The binder covers a short strand near the C-terminus of the target, an AAA+ ATPase domain-containing protein from Enterobacteriaceae, together with the helical stretch before that strand, the tail after it and a neighboring loop from near the N-terminus.

Target sequence: MAEKKKKTITGQVLNSIKINKLKCINGLNEIIFKPHALTAILGPNGSGKSTILHAIASIYMPEKGFPGEDHRLMHFFPRSPHAEWNGSDFIVNLTYRKDGVMIENELKNYGKADVRGSRWIQIYARRPLREVYYLGIDKCVPIIESEKKNNIQYETSSVSNDLITNILHYASYILNKPYTSFNQHQQPNGKILIGVESEGLAYSSLSMSAGEQKIFLILETILKADKNALILIDELDLLLHDEALKKLIDVISTHAEDKNKQIIFTTHREMVTTLSDKINIRALLQIGHCCK

Starting design, a 91-residue minibinder: GLRLISVEARGDRVTVTVESDAPVRVPPESSDPNQVMIADIKQAKGRIVRVTFVAPPSLRAFILEAGDDVVRVPAARIQAALREARRRERQ

Predicted structure:
């Protein structure tokens, strides 16, 4: 009889990243992602916030047989005649448990030698193991109407009763609107459509605001992830008013602390500094433009 | 208001402590014009805010703003804090 698979690595924490050179970032001192489960990278647009998330997204790989995204440095930093990324260099500090032993402050170096034809130092099949999700700006693309009365082609995915209940509860709180139903419909082309019911009215994702869609996507991603997961969210504040943003941060910070998840997000909204009792605030200061 | 309480260092990290009744920000003129710099902002309970950073060698001043109020910490004070920290660490 096959026993349930156990993860080889557990207890993962990304303690810090130091970027000596990556894209326009040069000599960025260590960014520490402790003591809170949530870290806000705060800075103006064009300051290199997304570059930091791209580097972090590429640190880990998913363990075979377990969920997680597999992001690669070459995907975010593709080679071109004008951008070979030679001399890229960043260092991460990791904590994890292997074979019952806690390994703390292990350093891993990523980059490319400053020579023609070099390759990225970390080979994709040898990266540390972790469940990772990256929610970039483009994940909240408005859904174009494709629903017809011939919805036989859709497969509706049911979520566990506890997960659905939590998503509806938190979305209602964040958006100050009572939601009573949440469904996902997978189309044959792989697109996922969201359906909601509120105040007795059922409406498809085509009638939802981009902000509503974003909240549901974020909540589903975070609540469905396993413990020790790393969730990266670019421009958390985009399409959200300050009140909704504050409520969202309150919800996901509490959940991440309770379930041992780690969340790193970018924002330009200075209001997050008032939340430093719950999240790590890391203000990125840039006088010049990063990679115009 | 915004009021400077202390400038202290541990190792190469400088912590500026202020009292503020509004969100604290670090404006661009407080950083090295040719370098990206990171500042850790921690609001303790009440009105106390601690901002921690590694000062680049060319930093002339570290500036904090809150609302219309400004606090300017000159490089001399930052370097004095760093020298004091190095002296304490030498046994």
């Amino acid at each position: 009889m096959a026993e349930k698979k156990k993860k080889t690595i557990t207890g993962q924490v990304l303690n810090s990243i130091k970027i000596n050179k990556l894209k326009c970032i040069n000599g960025l001192n260590e960014i520490i992602f402790k003591p809170h489960a949530l870290t806000a990278i705060l800075g103006p647009n064009g300051s290199g916030k997304s570059t930091i998330l791209h580097a972090i997204a590429s640190i880990y790989m998913p363990e075979k047989g377990f969920p997680g995204e597999d992001h690669r440095l070459m995907h975010f930093f593709p080679r071109s005649p004008h951008a070979e990324w030679n001399g890229s260099d960043f260092i991460v500090n990791l904590t994890y448990r292997k074979d019952g032993v806690m390994i703390e402050n292990e350093l891993k170096n990523y980059g490319k030698a400053d020579v023609r034809g070099s390759r990225w130092i970390q080979i994709y099949a040898r990266r540390p193991l972790r469940e990772v999700y990256y929610l970039g700006i483009d994940k909240c693309v408005p859904i174009i109407e494709s629903e017809k009365k011939n919805n036989i082609q859709y497969e509706t995915s049911s979520v566990s009763n506890d997960l659905i209940t939590n998503i509806l509860h938190y979305a209602s709180y964040i958006l100050n609107k009572p939601y009573t139903s949440f469904n996902q419909h997978q189309q044959p082309n792989g697109k996922i459509l969201i359906g909601v019911e509120s105040e007795g009215l059922a409406y498809s994702s085509l009638s939802m605001s981009a902000g509503e869609q974003k909240i549901f996507l974020i909540l589903e991603t975070i609540l469905k992830a396993d413990k020790n997961a790393l969730i990266l969210i670019d421009e958390l504040d985009l399409l959200l008013h300050d009140e909704a943003l504050k409520k969202l941060i309150d919800v996901i910070s509490t959940h991440a602390e309770d379930k041992n998840k780690q969340i790193i997000f970018t924002t330009h909204r200075e209001m997050v500094t008032t939340l430093s009792d719950k999240i790590n605030i890391r203000a990125l200061l840039q006088i010049g433009h990063c990679c115009k | 208001g915004l009021r400077l309480i202390s400038v202290e260092a541990r190792g190469d990290r400088v912590t500026v402590t202020v009292e503020s009744d509004a969100p604290v920000r670090v404006p661009p003129e407080s950083s090295d014009p040719n370098q990206v710099m990171i500042a850790d902002i921690k609001q303790a309970k009440g009105r106390i805010v601690r901002v921690t950073f590694v000062a680049p060698p060319s930093l002339r001043a570290f500036i904090l703003e809150a609302g219309d109020d400004v606090v300017r910490v000159p490089a001399a004070r930052i370097q004095a804090a760093l020298r004091e920290a190095r002296r304490r660490e030498r046994q």

All structures here are predicted, and each effect on binding is a computed judgment of the modelled interface, not a measurement. Each step makes one or more replacements in the working design, the best binder up to that point.

Step 1 is P28→F + M37→F + I41→E. Binder P28 grazes target Q286, M37 lies against target L285, and I41 against target T273 and I281, the latter two binder residues also forming backbone hydrogen bonds. Predicted affinity is lower, and the set is dropped. The binder cannot be placed reliably. A charge beside the nonpolar target I281 is a plausible cause, but the replacements cannot be separated.

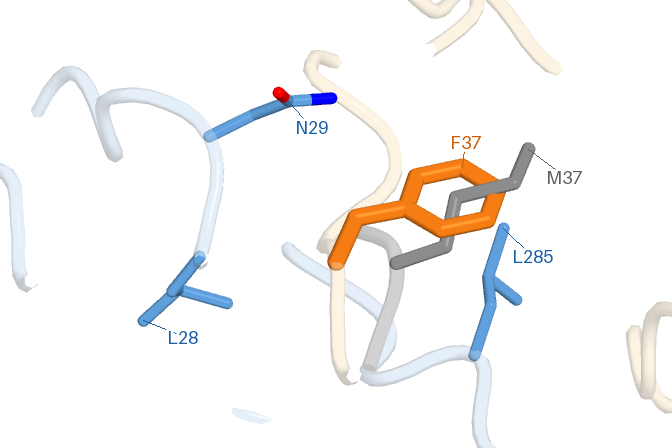
M37→F near target L28, N29 and L285, with the old side chain gray, the new one orange and target residues blue. These views use one predicted model apiece and draw its polar contacts as dashes; the text counts only contacts that most of the models share.

Step 2, S31→Y, changes a loop serine that rests on target L285 and I287. The replacement is computed to be unfavorable, so serine stays. No dependable binding geometry emerges; the ring may be too large for this spot.

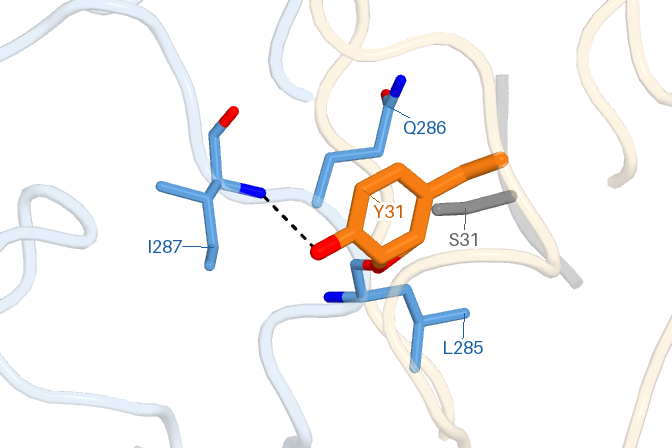
S31→Y with target L285, Q286 and I287.

Step 3 is V36→S, at a loop valine touching target L28, L284 and Q286. Predicted affinity is much higher, and this becomes the working design. The serine keeps the L28 contact and hydrogen-bonds to the backbone of target N26 through both its main chain and its side chain. Elsewhere, binder R25 gains a salt bridge to target E270. A small polar residue probably suits the exposed backbone of this target loop, to which valine's side chain cannot hydrogen-bond.

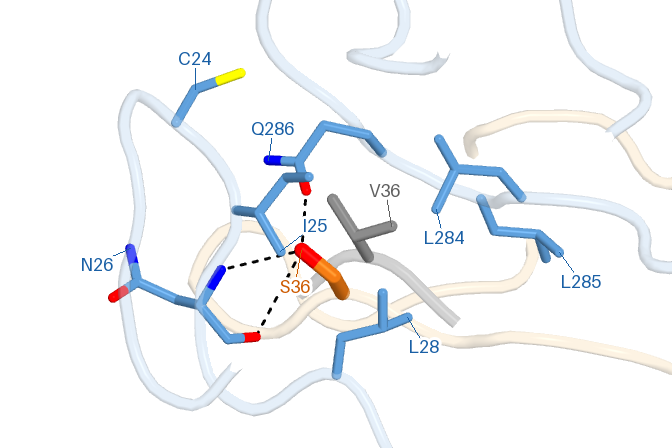
V36→S among target N26, L28, L284 and Q286.

Step 4 combines K42→Q + R47→E. Binder K42 only brushes target S276, and R47 has no lasting target contact. Predicted affinity is about the same, and neither is kept. The glutamine hydrogen-bonds to the S276 backbone, while the glutamate stays out of the interface.

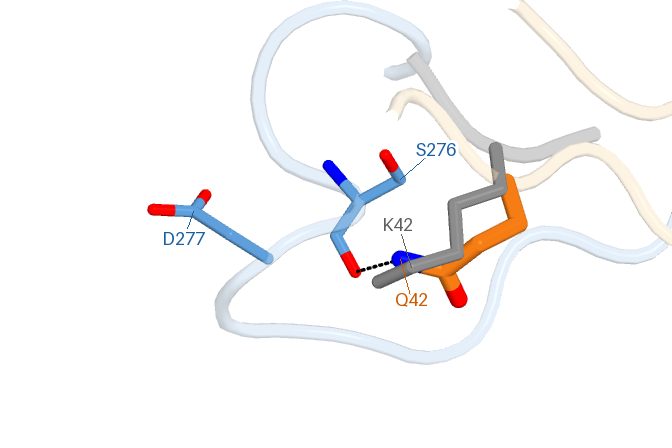
K42→Q beside target S276 and D277.

Step 5 takes K42→Q alone, again replacing the lysine that skims target S276. It is computed to be neutral and is set aside. The bond to the S276 backbone reappears, while binder I41 loses contact with target A283. The new bond may be worth little more than the bonds to water it displaces.

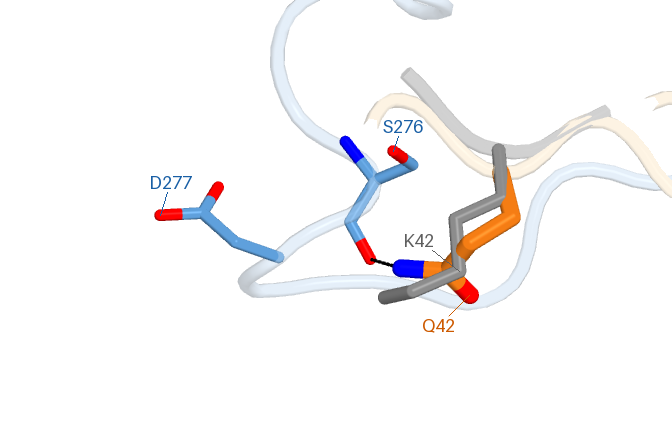
K42→Q as a single replacement, with target S276 and D277.

In step 6, V26→E alters a strand valine that leans on target L285. Predicted affinity is lower, and valine remains. The glutamate still reaches L285, so the likely cost is holding a carboxylate against a nonpolar side chain.

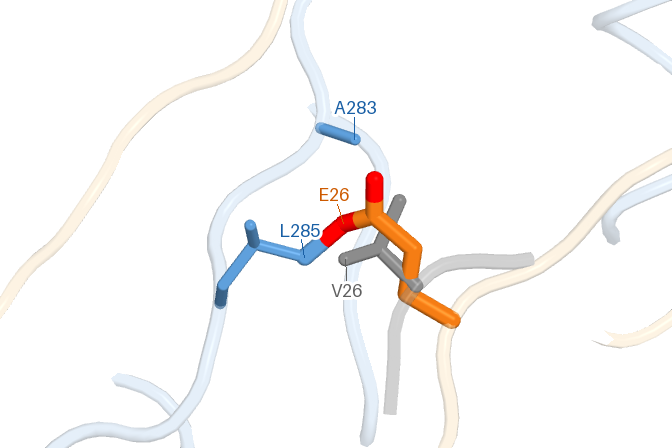
V26→E next to target A283 and L285.

Step 7 is P28→Y, at the proline in marginal contact with target Q286. Predicted affinity hardly moves, and the working design stands. The tyrosine touches target P44, binder Q35 bonds to the backbone of target N26, and binder F62 meets target L285. The contacts do not explain why these additions bring no gain.

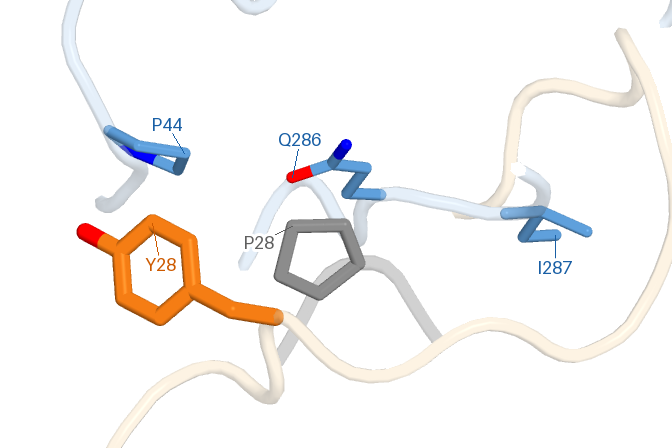
P28→Y with target P44, Q286 and I287.

Step 8, Q43→V, replaces a residue whose backbone hydrogen-bonds to target S276. The change is computed to be neutral and is not carried forward. Valine makes the same bond, which suggests that the side chain matters little here.

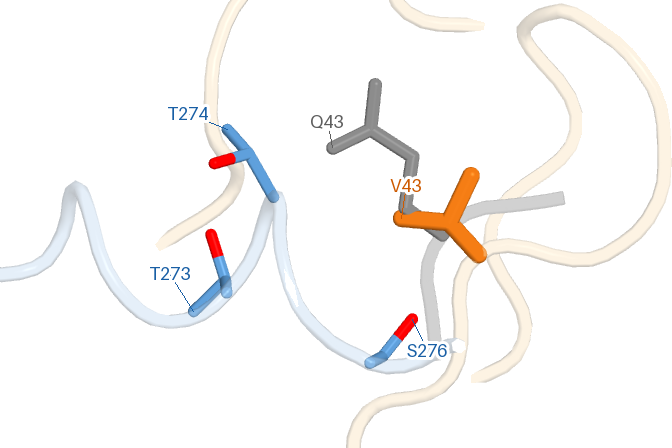
Q43→V near target T273, T274 and S276.

Step 9 is P23→L + P28→F. Binder P23 sits against target E270 and M271, and P28 just reaches target Q286. The pair is computed to be favorable and enters the working design. The leucine retains only the E270 contact, while the phenylalanine spreads over target L285, Q286 and I287. Covering the tail, which the tyrosine of step 7 does not do, could explain the gain, although neither replacement is tested alone.

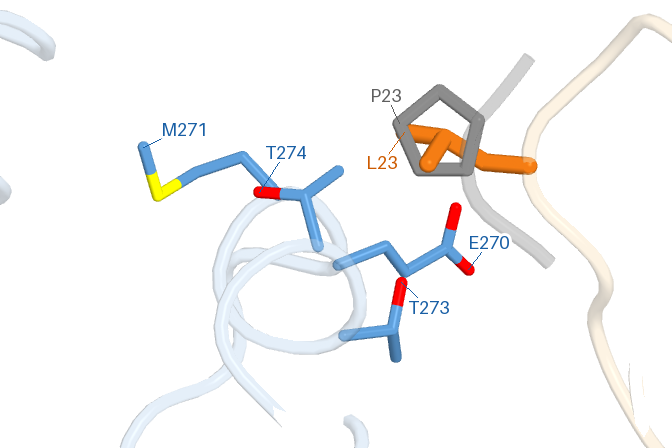
P23→L beside target E270, M271 and T274.

Step 10 is S30→M + S36→Q + I41→M. Binder S30 grazes target I287; S36 bonds to target N26 and Q286 and touches L28; I41 rests on target T273, I281 and A283. Predicted affinity is much lower, and all three are discarded. Binder M30 lies against target I287, and M41 preserves the isoleucine's contacts. Q36 bonds to the backbone of target C24 and N26, but loses the main-chain pairing with N26 and the contacts with L28 and Q286. The longer side chain may displace the binder loop, though the methionines could share the blame.

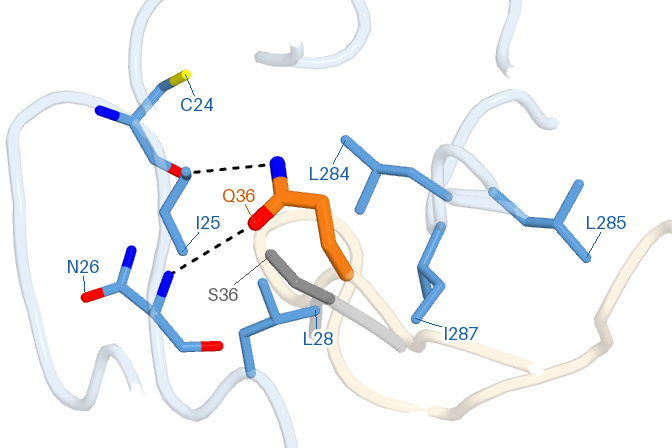
S36→Q among target C24, I25, N26 and L28.

Step 11 brings D32→Y + I38→F + K42→H. Binder D32 lightly touches target N26 and I287, K42 brushes target S276, and I38 nestles among target L28, I31, R282, A283 and L284. The combination is computed to be strongly unfavorable and is rejected. The tyrosine finds no stable partner, and the histidine remains peripheral. The phenylalanine keeps the isoleucine's neighbors, adds a backbone bond to target N29 and reaches the target's own I41 and I52. Its ring may overfill the pocket, but that effect is not isolated.

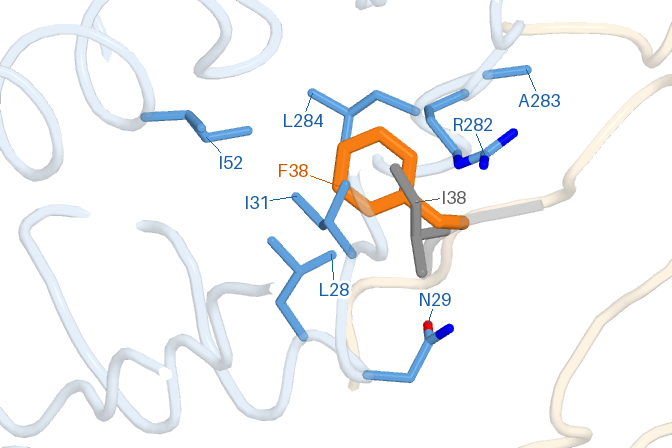
I38→F among target L28, I31, I52, R282 and L284.

Step 12 is M37→L, where methionine holds target L285 by side-chain contact and a backbone hydrogen bond. Predicted affinity is essentially unchanged, so methionine stays. Leucine reproduces both interactions, and either nonpolar side chain appears to serve.

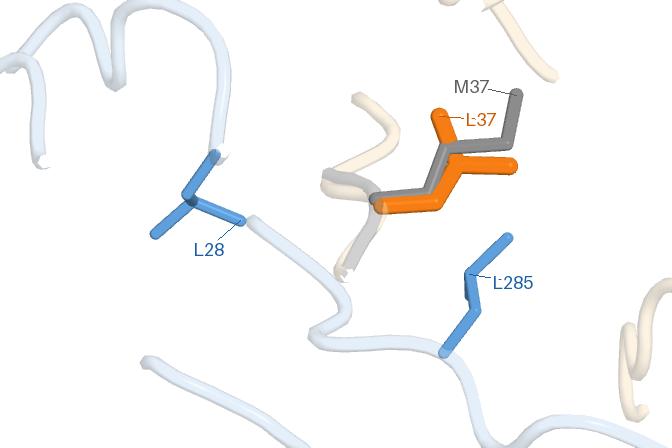
M37→L with target L28 and L285.

Step 13 pairs S36→H + I41→Y, replacing the serine that engages target N26, L28 and Q286 and the isoleucine on target T273, I281 and A283. The result is lower predicted affinity, and the pair is dropped. Histidine keeps the N26 bonds and adds target I25, but loses the Q286 bond. Tyrosine gives up A283, and binder R25 no longer lies against target E270. Either ring may be too bulky for its site.

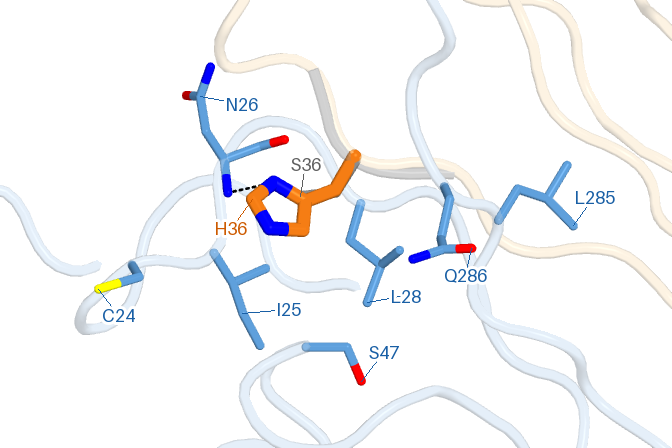
S36→H near target I25, N26, L28 and Q286.

Step 14 is P33→L + Q35→S + D40→Y. Binder P33 skims target I287 and G288, Q35 bonds to the backbone of target N26 and G27, and D40 forms a salt bridge with target R282. The set is computed to be unfavorable and is not kept. New hydrogen bonds reach the target backbone, from the leucine to G288, the serine to I287, and the tyrosine to E30 and I32. They apparently fail to repay the loss of the salt bridge and the glutamine's bonds.

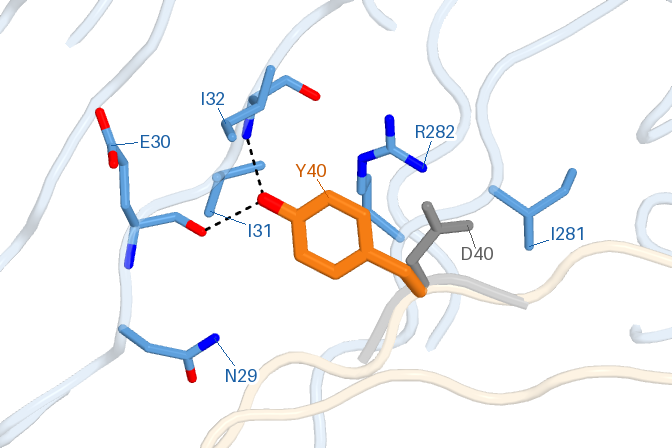
D40→Y beside target E30, I32 and R282.

Step 15 makes three replacements in one strand, V26→P + P27→S + E29→D. Binder V26 touches target L285, while P27 and E29 have no consistent partner on the target. Predicted affinity is higher, and all three join the working design. The new proline stays on L285, the serine lightly meets target L285, Q286 and G288, and the aspartate remains uninvolved. These contacts explain little; moving the proline by one position may help the strand align with the target's tail.

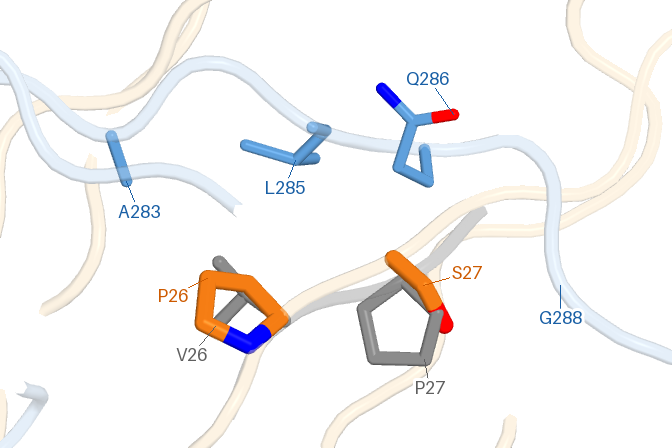
V26→P + P27→S with target A283, L285, Q286 and G288.

Step 16 is S27→T + I38→S. Binder S27 grazes the target's tail, and I38 occupies the pocket lined by target L28, I31 and R282 to L284. Predicted affinity stays level, and the working design is unchanged. Threonine behaves like the serine it replaces. Binder S38 keeps only I31 from the pocket but hydrogen-bonds to target N29, which may offset the lost nonpolar contact.

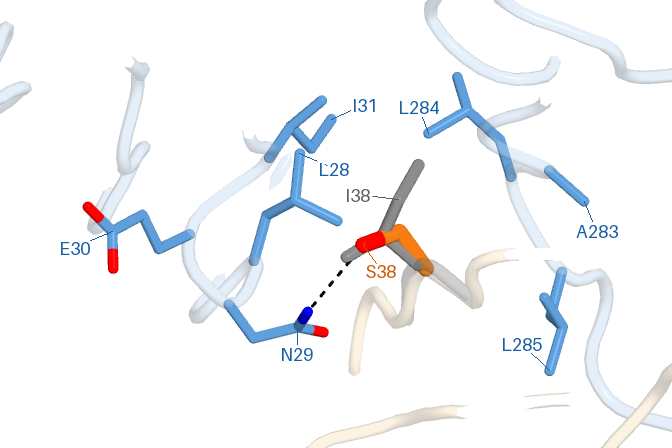
I38→S among target L28, N29, I31 and L284.

Step 17 is M37→L + D40→E + Q79→E. Binder M37 lies on target L285, D40 pairs with target R282, and the helical Q79 has no persistent target contact. The set is computed to be neutral and is left out. Leucine again matches methionine, and binder E40 touches target R282 without the salt bridge. Binder I38 gains a backbone bond to target N29 and loses target L284. The bridge thus seems dispensable in this setting, perhaps because the negative charge remains nearby.

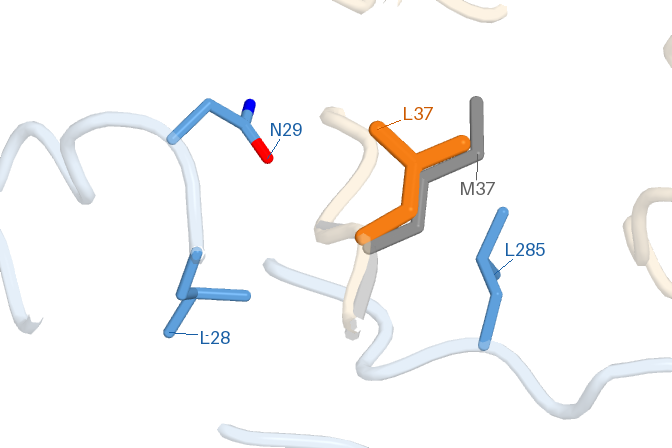
M37→L near target L28, N29 and L285.

The best design overall is the one from step 15, carrying P23→L + V26→P + P27→S + P28→F + E29→D + V36→S. Its predicted affinity is much higher than that of the starting design, and its interface is modelled with confidence.

Final sequence: GLRLISVEARGDRVTVTVESDALVRPSFDSSDPNQSMIADIKQAKGRIVRVTFVAPPSLRAFILEAGDDVVRVPAARIQAALREARRRERQ

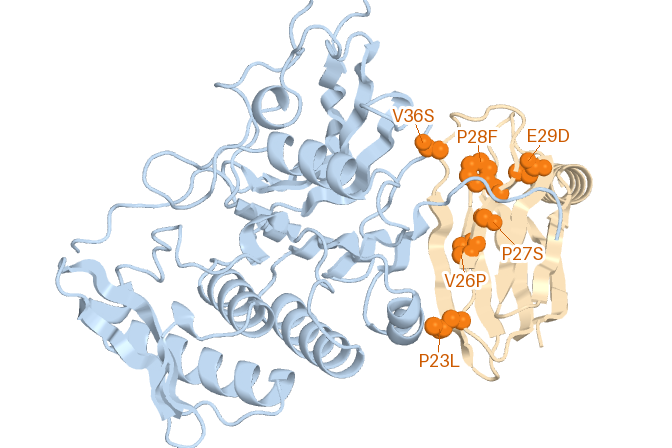
The final complex, with the target pale blue, the binder pale orange and side chains that differ from the start as orange spheres.

Against this target, the predictions favor a binder that pairs with exposed backbone: binder M37, A39 and I41 with target L285, A283 and I281, binder S36 with target N26, and binder F28 with target Q286 and G288. The clearest side-chain preference is for a small polar residue, serine, at binder position 36. Around target L285 the predictions favor nonpolar binder residues, namely proline or valine at 26, phenylalanine at 28, and methionine or leucine at 37. Isoleucine suits binder positions 38 and 41, although serine appears tolerated at 38. Binder R25 and D40 complement the charges of target E270 and R282, and binder Q35 bonds to the target's N-terminal loop, while the replacements at 42 and 43 offer no predicted gain.

The predictions argue against glutamate at binder position 26 and tyrosine at 31. On the less direct evidence of combined replacements, they also discourage larger side chains at 36 and 38, a charge or an aromatic ring at 41, and giving up the acid at 40.